# Editing a two-helix minibinder against GrpE

The target is protein GrpE from Methanonatronarchaeia.

Target sequence: MDESRSLDEMDREELCNLLREKEERVEELESLVKRIKADFENYKKRTDNKIENEVFKAEIDFAKDLLDAVDSFKVALEIGEVRDDGFYEGVKNTYSLLIDSLKERGLKEIESENFDPNLHQAVDRVETDEYNDGEVVDVLQEGYIYQEQVLRPSLVRVAFNPNGDESSLESSEDTEVNGDDYDE

Starting binder: SDDEDEVEERKEKYKEIVKDLNMLASTLIWAFSLMEELEEDDDDDLKEIIEKLIEIQIKLMAKLFELINR

Backbone model:
């Protein structure tokens, strides 16, 4: 290698050229290190994001699968409420701790005061004077949101009230038509 | 990879917890329904067995709650 020569045998012009060559090599290596660091950080970020997404999907699936158990516990409590004794209260208190823990993790019940096609599925209509047209009359199955994702919509029965205020949406047609009148 | 194995282990844990909670809920529905069908002069030993079953379900619910929070 040319660089194996003794520095003492070089004249001034040769040393200046060698120094310039070494400075250029240092700059090249510094640029390479910067690129390697950037590539490593990008790789690490992509890998961390992929793992986070897989964990989030597992939590969503867990929350969805829990909903059948939540529905069944509600049925058990409705039956057991007649006793109103220490055994009923024990089940009720433990269930409430479970639900509160899930709520802290991001579980929310869908509110059913006003029909929202993003959150509710109208499966039936009831002709009534007791509700404004398009209002939710009854909740047949509770819907849930987990960390901003809808796990399932609420299954609801909505009012058809020809003598009341009509909904600003064409709610009377949403339950019968395959086409979607939903405006988003 | 070790990260992918940990995700799969978490998924298996979640499936097992869901299965256990569904069994607990079904057992409680049955136990409360049966207690509602029993009359005052029915066998006291049967009532006590059902009450002990409900108490066991309460303890199992609390344990599963702890596993969910871990």
């Amino acid at each position: 290698m040319d660089e194996s020569r003794s520095l003492d045998e070089m004249d001034r012009e040769e040393l200046c050229n060698l120094l310039r060559e070494k400075e250029e090599r240092v700059e090249e290596l510094e640029s390479l290190v910067k690129r390697i660091k950037a590539d490593f950080e990008n790789y690490k970020k992509r890998t961390d994001n992929k793992i986070e997404n897989e964990v989030f999907k597992a939590e969503i699936d867990f929350a969805k699968d829990l909903l059948d158990a939540v529905d069944s516990f509600k049925v058990a409590l409705e039956i057991g409420e007649v006793r109103d004794d220490g055994f009923y209260e024990g089940v009720k208190n433990t269930y409430s701790l479970l639900i509160d823990s899930l709520k802290e993790r991001g579980l929310k019940e869908i509110e059913s005061e006003n029909f929202d096609p993003n959150l509710h599925q109208a499966v039936d209509r009831v002709e009534t004077d007791e509700y404004n047209d398009g209002e939710v009359v009854d909740v047949l199955q509770e819907g849930y949101i987990y960390q901003e994702q809808v796990l399932r919509p609420s299954l609801v029965r909505v009012a058809f009230n020809p003598n009341g205020d009509e909904s600003s949406l064409e709610s009377s047609e949403d339950t019968e038509v395959n086409g979607d009148d939903y405006d988003e | 990879s070790d990260d992918e194995d940990e995700v799969e282990e978490r998924k298996e844990k979640y499936k097992e917890i869901v299965k256990d909670l569904n069994m607990l809920a079904s057992t409680l529905i049955w136990a409360f329904s049966l207690m509602e069908e029993l009359e005052e002069d029915d066998d006291d030993d049967l009532k006590e067995i059902i009450e002990k079953l409900i108490e066991i379900q309460i303890k199992l619910m609390a344990k599963l709650f702890e596993l969910i929070n871990r």

All structures and binding effects here are computed predictions that experiments would need to confirm.

## I68M

Binder I68, late in helix 2, packs against target F62 and makes a backbone hydrogen bond to R105. The methionine variant underperforms badly in silico and has no reliable pose. A longer, unbranched side chain may fit this spot poorly.

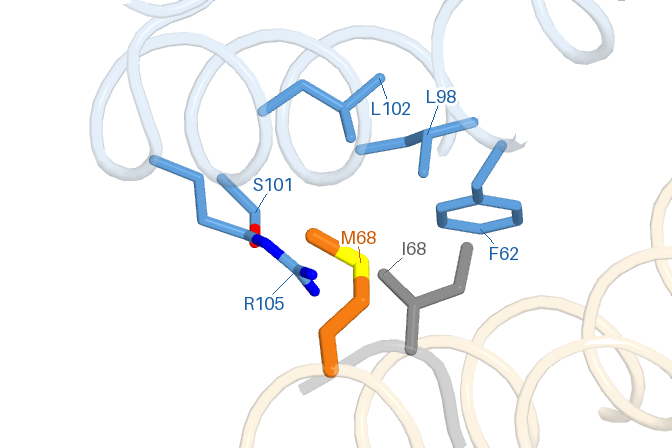
I68M on the earlier pose near F62 and R105, with the old side chain gray, the new one orange and target residues blue. In every panel, a dashed line is a polar contact in that particular model; a bond that most other predictions lack is treated as absent in the text.

## E36N

Binder E36, in helix 1, rests against target V82. Asparagine brings a predicted gain and makes this the best design so far. N36 hydrogen-bonds to the target's I79 backbone and packs against R83, so the shorter, neutral amide probably suits this edge better.

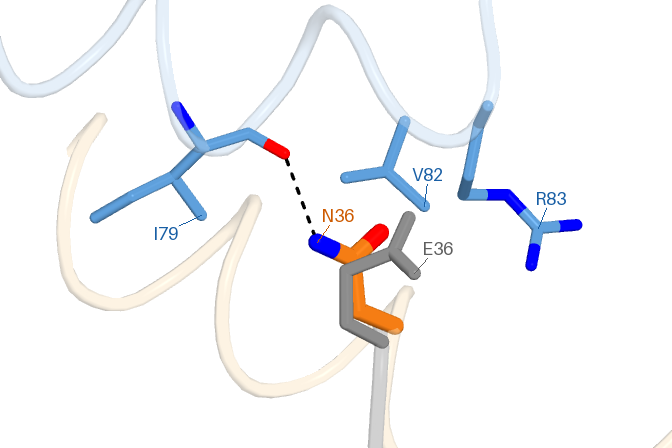
E36N with target I79, V82 and R83.

## I17V/I29V

In helix 1, I17 touches target F62, while I29 lies across S72, V75 and A76. Shortening both gives a large predicted loss. V17 still reaches F62, but V29 loses S72. Thinner packing is a plausible cause, though neither edit is tested alone.

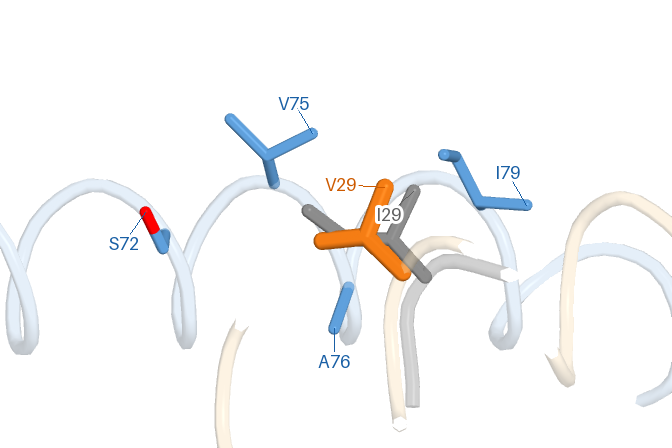
I29V with target S72, V75, A76 and I79.

## M35L/N36I

Binder M35 packs against target R83, and its neighbor N36 bonds to the I79 backbone. This variant falls far behind in silico, with no dependable pose. Isoleucine cannot make the amide's hydrogen bond, but the contacts do not establish a cause.

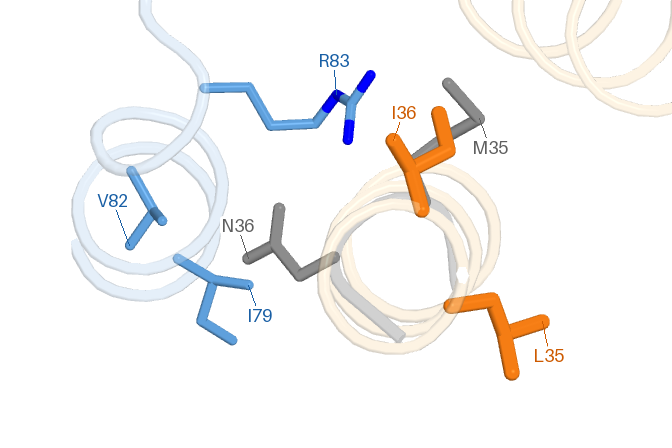
M35L/N36I on the earlier pose, near target I79, V82 and R83.

## A62N

Binder A62, in helix 2, only grazes target T94. Asparagine underperforms in silico. Its contact is just as marginal, and binder K11 gains a salt bridge to target E54, so the contacts leave the loss unexplained.

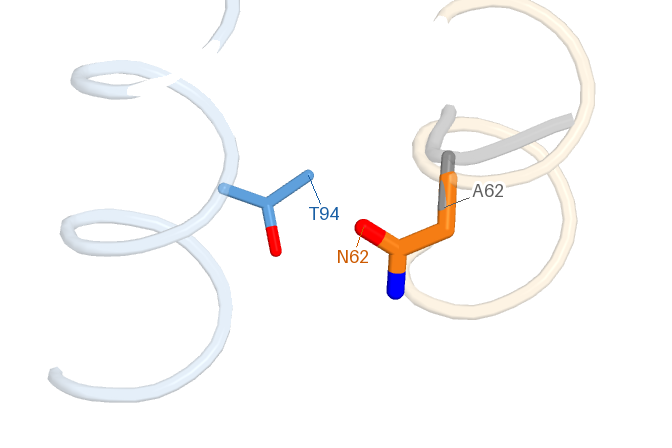
A62N beside target T94.

## S26A

S26, in helix 1, has no lasting contact with the target. Alanine leaves the prediction essentially unchanged and is not kept. It makes no steady contact either, which probably explains the indifference.

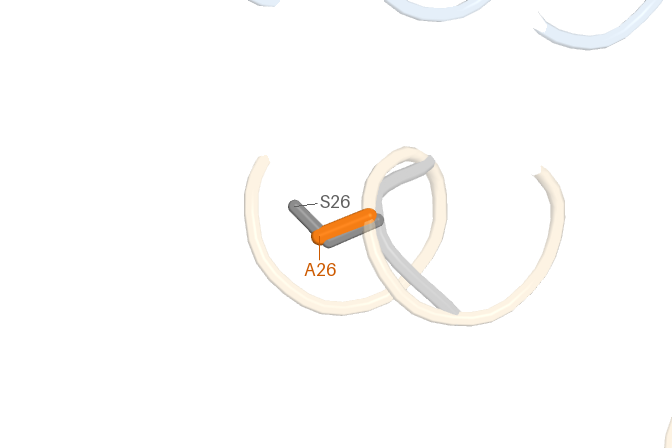
S26A, with no target residue close enough to draw.

## E51Y/M61S

In helix 2, E51 packs against target F87, and M61 reaches F73 and T94. The pair produces a large predicted loss, and no trustworthy pose emerges. Serine may leave a gap beside F73, although the bulky tyrosine could also be responsible.

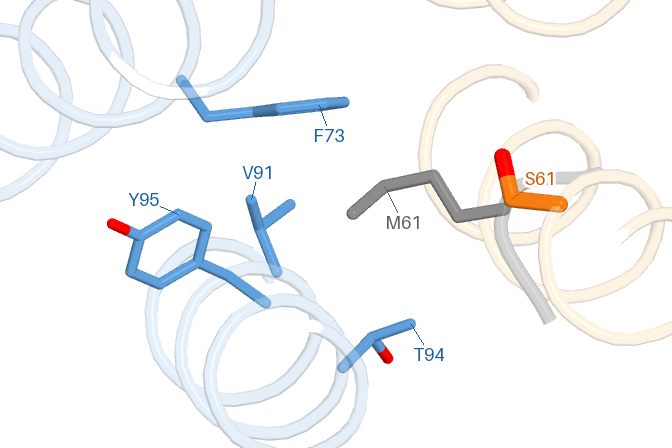
M61S on the earlier pose, near target F73, V91, T94 and Y95.

## A25M

Binder A25, midway along helix 1, sits against target S72 and F73. With methionine, the variant underperforms by a wide margin in silico and cannot be placed reliably. The helices probably approach too closely here for a long side chain.

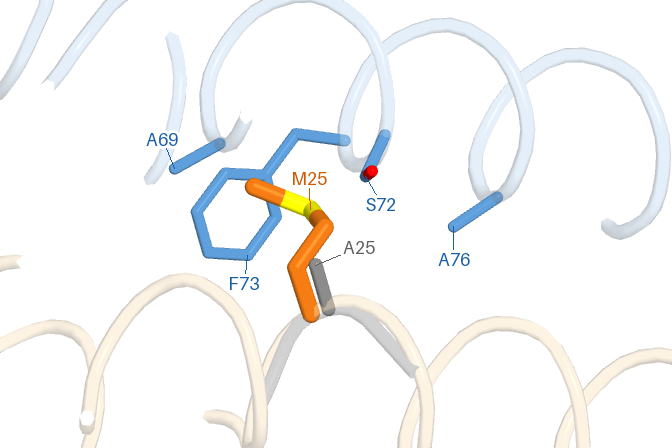
A25M on the earlier pose, near target A69, S72, F73 and A76.

## E51A/M61I

These edits again replace binder E51, which touches target F87, and M61, which touches F73 and T94. The predicted loss is large. A51 keeps F87, whereas I61 holds T94 but loses F73. Methionine's reach may matter, but both variants that remove it also remove the glutamate.

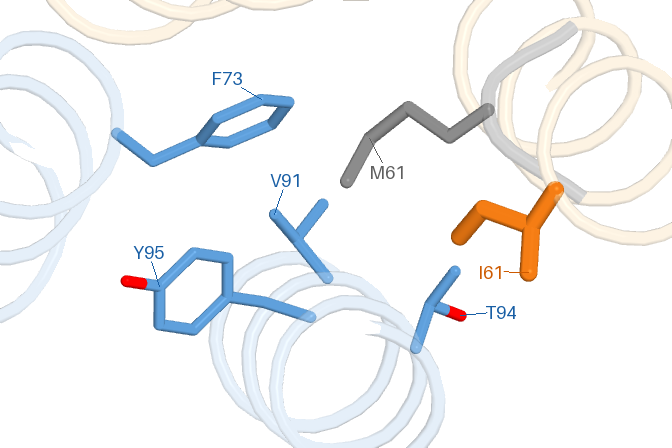
M61I with target F73, V91, T94 and Y95.

## M35L/F65I

Binder M35 lies against target R83, and F65, in helix 2, against T94 and L98. The variant outperforms in silico and becomes the best design so far, carrying both edits forward with N36.

L35 retains R83, and I65 adds target L97 to its contacts. Farther away, binder R10 forms a salt bridge with target E59, and binder Y14 hydrogen-bonds to E59 and R105. A more compact residue at 65 may let the helices settle better, but the credit cannot be divided between the edits.

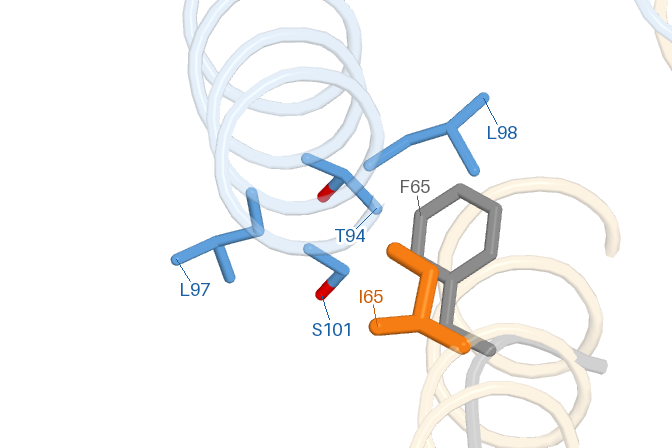
F65I with target T94, L97, L98 and S101.

## D2S/N36I

Binder D2, near the N-terminus, makes no steady target contact, while N36 bonds to the target's I79 backbone. The result is a tie in silico, and neither edit is kept.

S2 stays free, and I36 packs against target I79 and R83, perhaps offsetting the lost bond. Binder F32 loses R83, and binder E51 comes near the like-charged target D85. L35 and I36 are tolerated together here, so their earlier loss seems to depend on context, possibly F65.

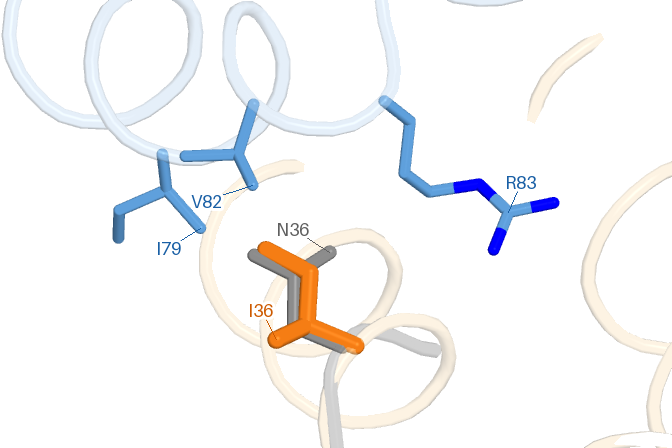
N36I with target I79, V82 and R83.

## D3E

Binder D3, at the start of helix 1, touches target I51. Glutamate makes no appreciable predicted difference, so aspartate stays. E3 preserves the contact but approaches the negatively charged target D48, apparently at little cost.

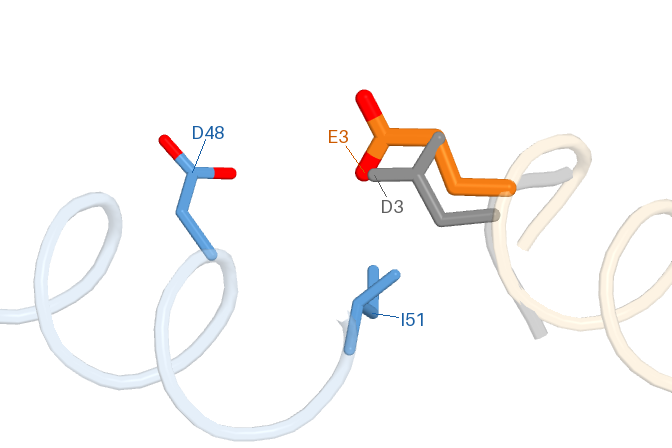
D3E with target D48 and I51.

## F32D

Binder F32, in helix 1, nestles among target A76, I79, G80, R83, Y88 and V91. A large predicted loss follows the switch to aspartate, with no credible pose. The edit likely empties a mostly hydrophobic pocket and puts a charge in it.

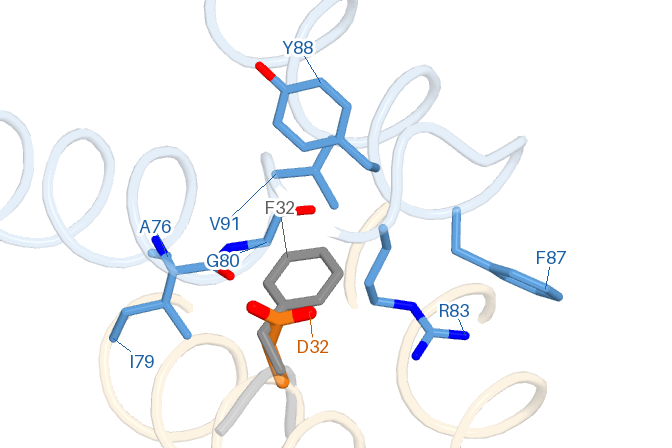
F32D on the earlier pose, near target A76, I79, G80, R83, Y88 and V91.

## L35K

Binder L35 packs against target R83. Lysine underperforms in silico. K35 gains a salt bridge to target D85, and binder K35, N36 and L38 make backbone hydrogen bonds to R83. However, binder F32 loses R83, and binder R10 and Y14 lose their bonds to target E59. The local gains seem to cost fit elsewhere.

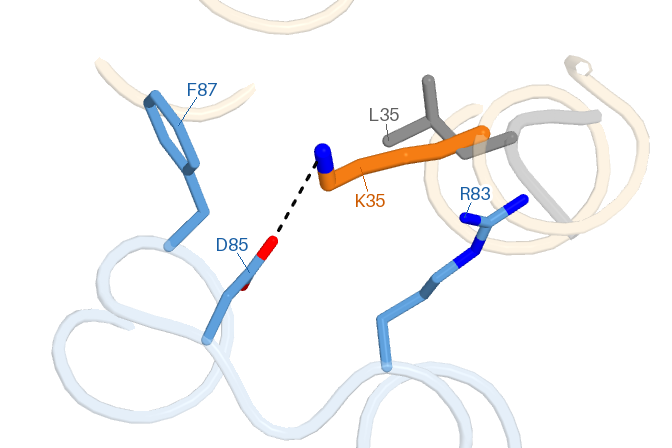
L35K with target R83, D85 and F87.

## D3V/F32Y

Binder D3 touches target I51, and F32 fills the pocket between target A76 and V91. Together the edits underperform heavily in silico, leaving the pose uncertain. Tyrosine's hydroxyl may be hard to accommodate in that pocket, but V3 cannot be excluded as the cause.

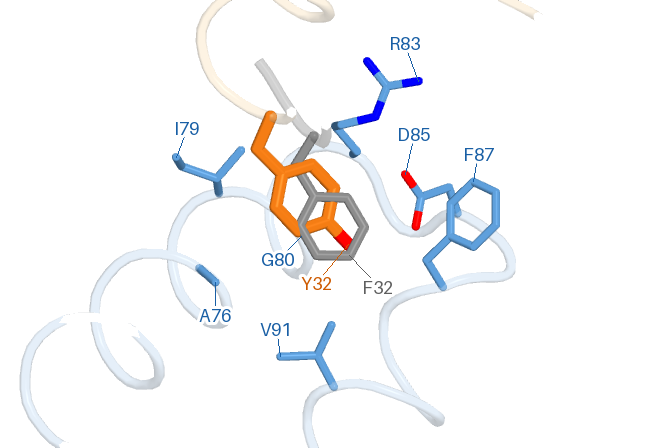
F32Y with target A76, I79, G80, R83 and V91.

## What the predictions favor

The best design overall is M35L/E36N/F65I, which far outperforms the start in silico and has a confidently modelled interface.

Final binder: SDDEDEVEERKEKYKEIVKDLNMLASTLIWAFSLLNELEEDDDDDLKEIIEKLIEIQIKLMAKLIELINR

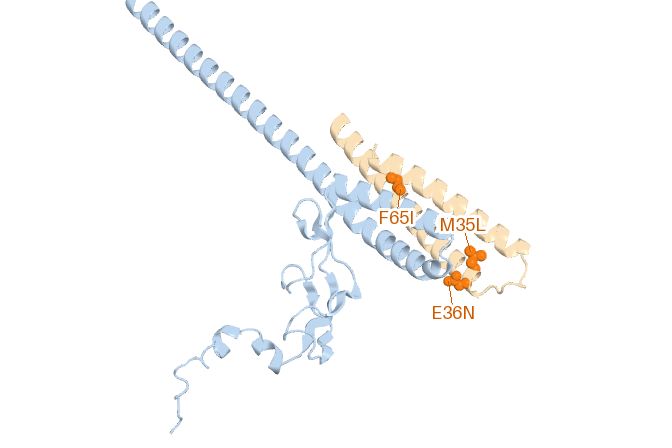
The final complex, with the target pale blue, the binder pale orange and the changed side chains as orange spheres.

The predictions favor closely fitted hydrophobic side chains along the target's helices. In binder helix 1, that means phenylalanine at 32 for the pocket around target A76 and V91, and small alanine at 25 against S72 and F73. Helix 2 does best with isoleucine at 68 against target F62 and at 65 against T94, L97 and L98. Binder I17, I29, L35, E51 and M61 are worth keeping, though the evidence comes mostly from paired edits. Binder V18, L21, L28, I54 and I58 add packing but are untested.

Polar contacts complete the modelled interface. Binder R10, K11 and E51 pair with target E59, E54 and R83, respectively, and binder Y14 bonds to E59 and R105. At binder position 36, neutral asparagine is favored over glutamate, and isoleucine can be tolerated.

The changes to avoid are bulk at binder position 25, aspartate and possibly tyrosine at 32, lysine at 35, asparagine at 62 and methionine at 68. Extra polar bonds bring no assured predicted gain when contacts elsewhere are lost.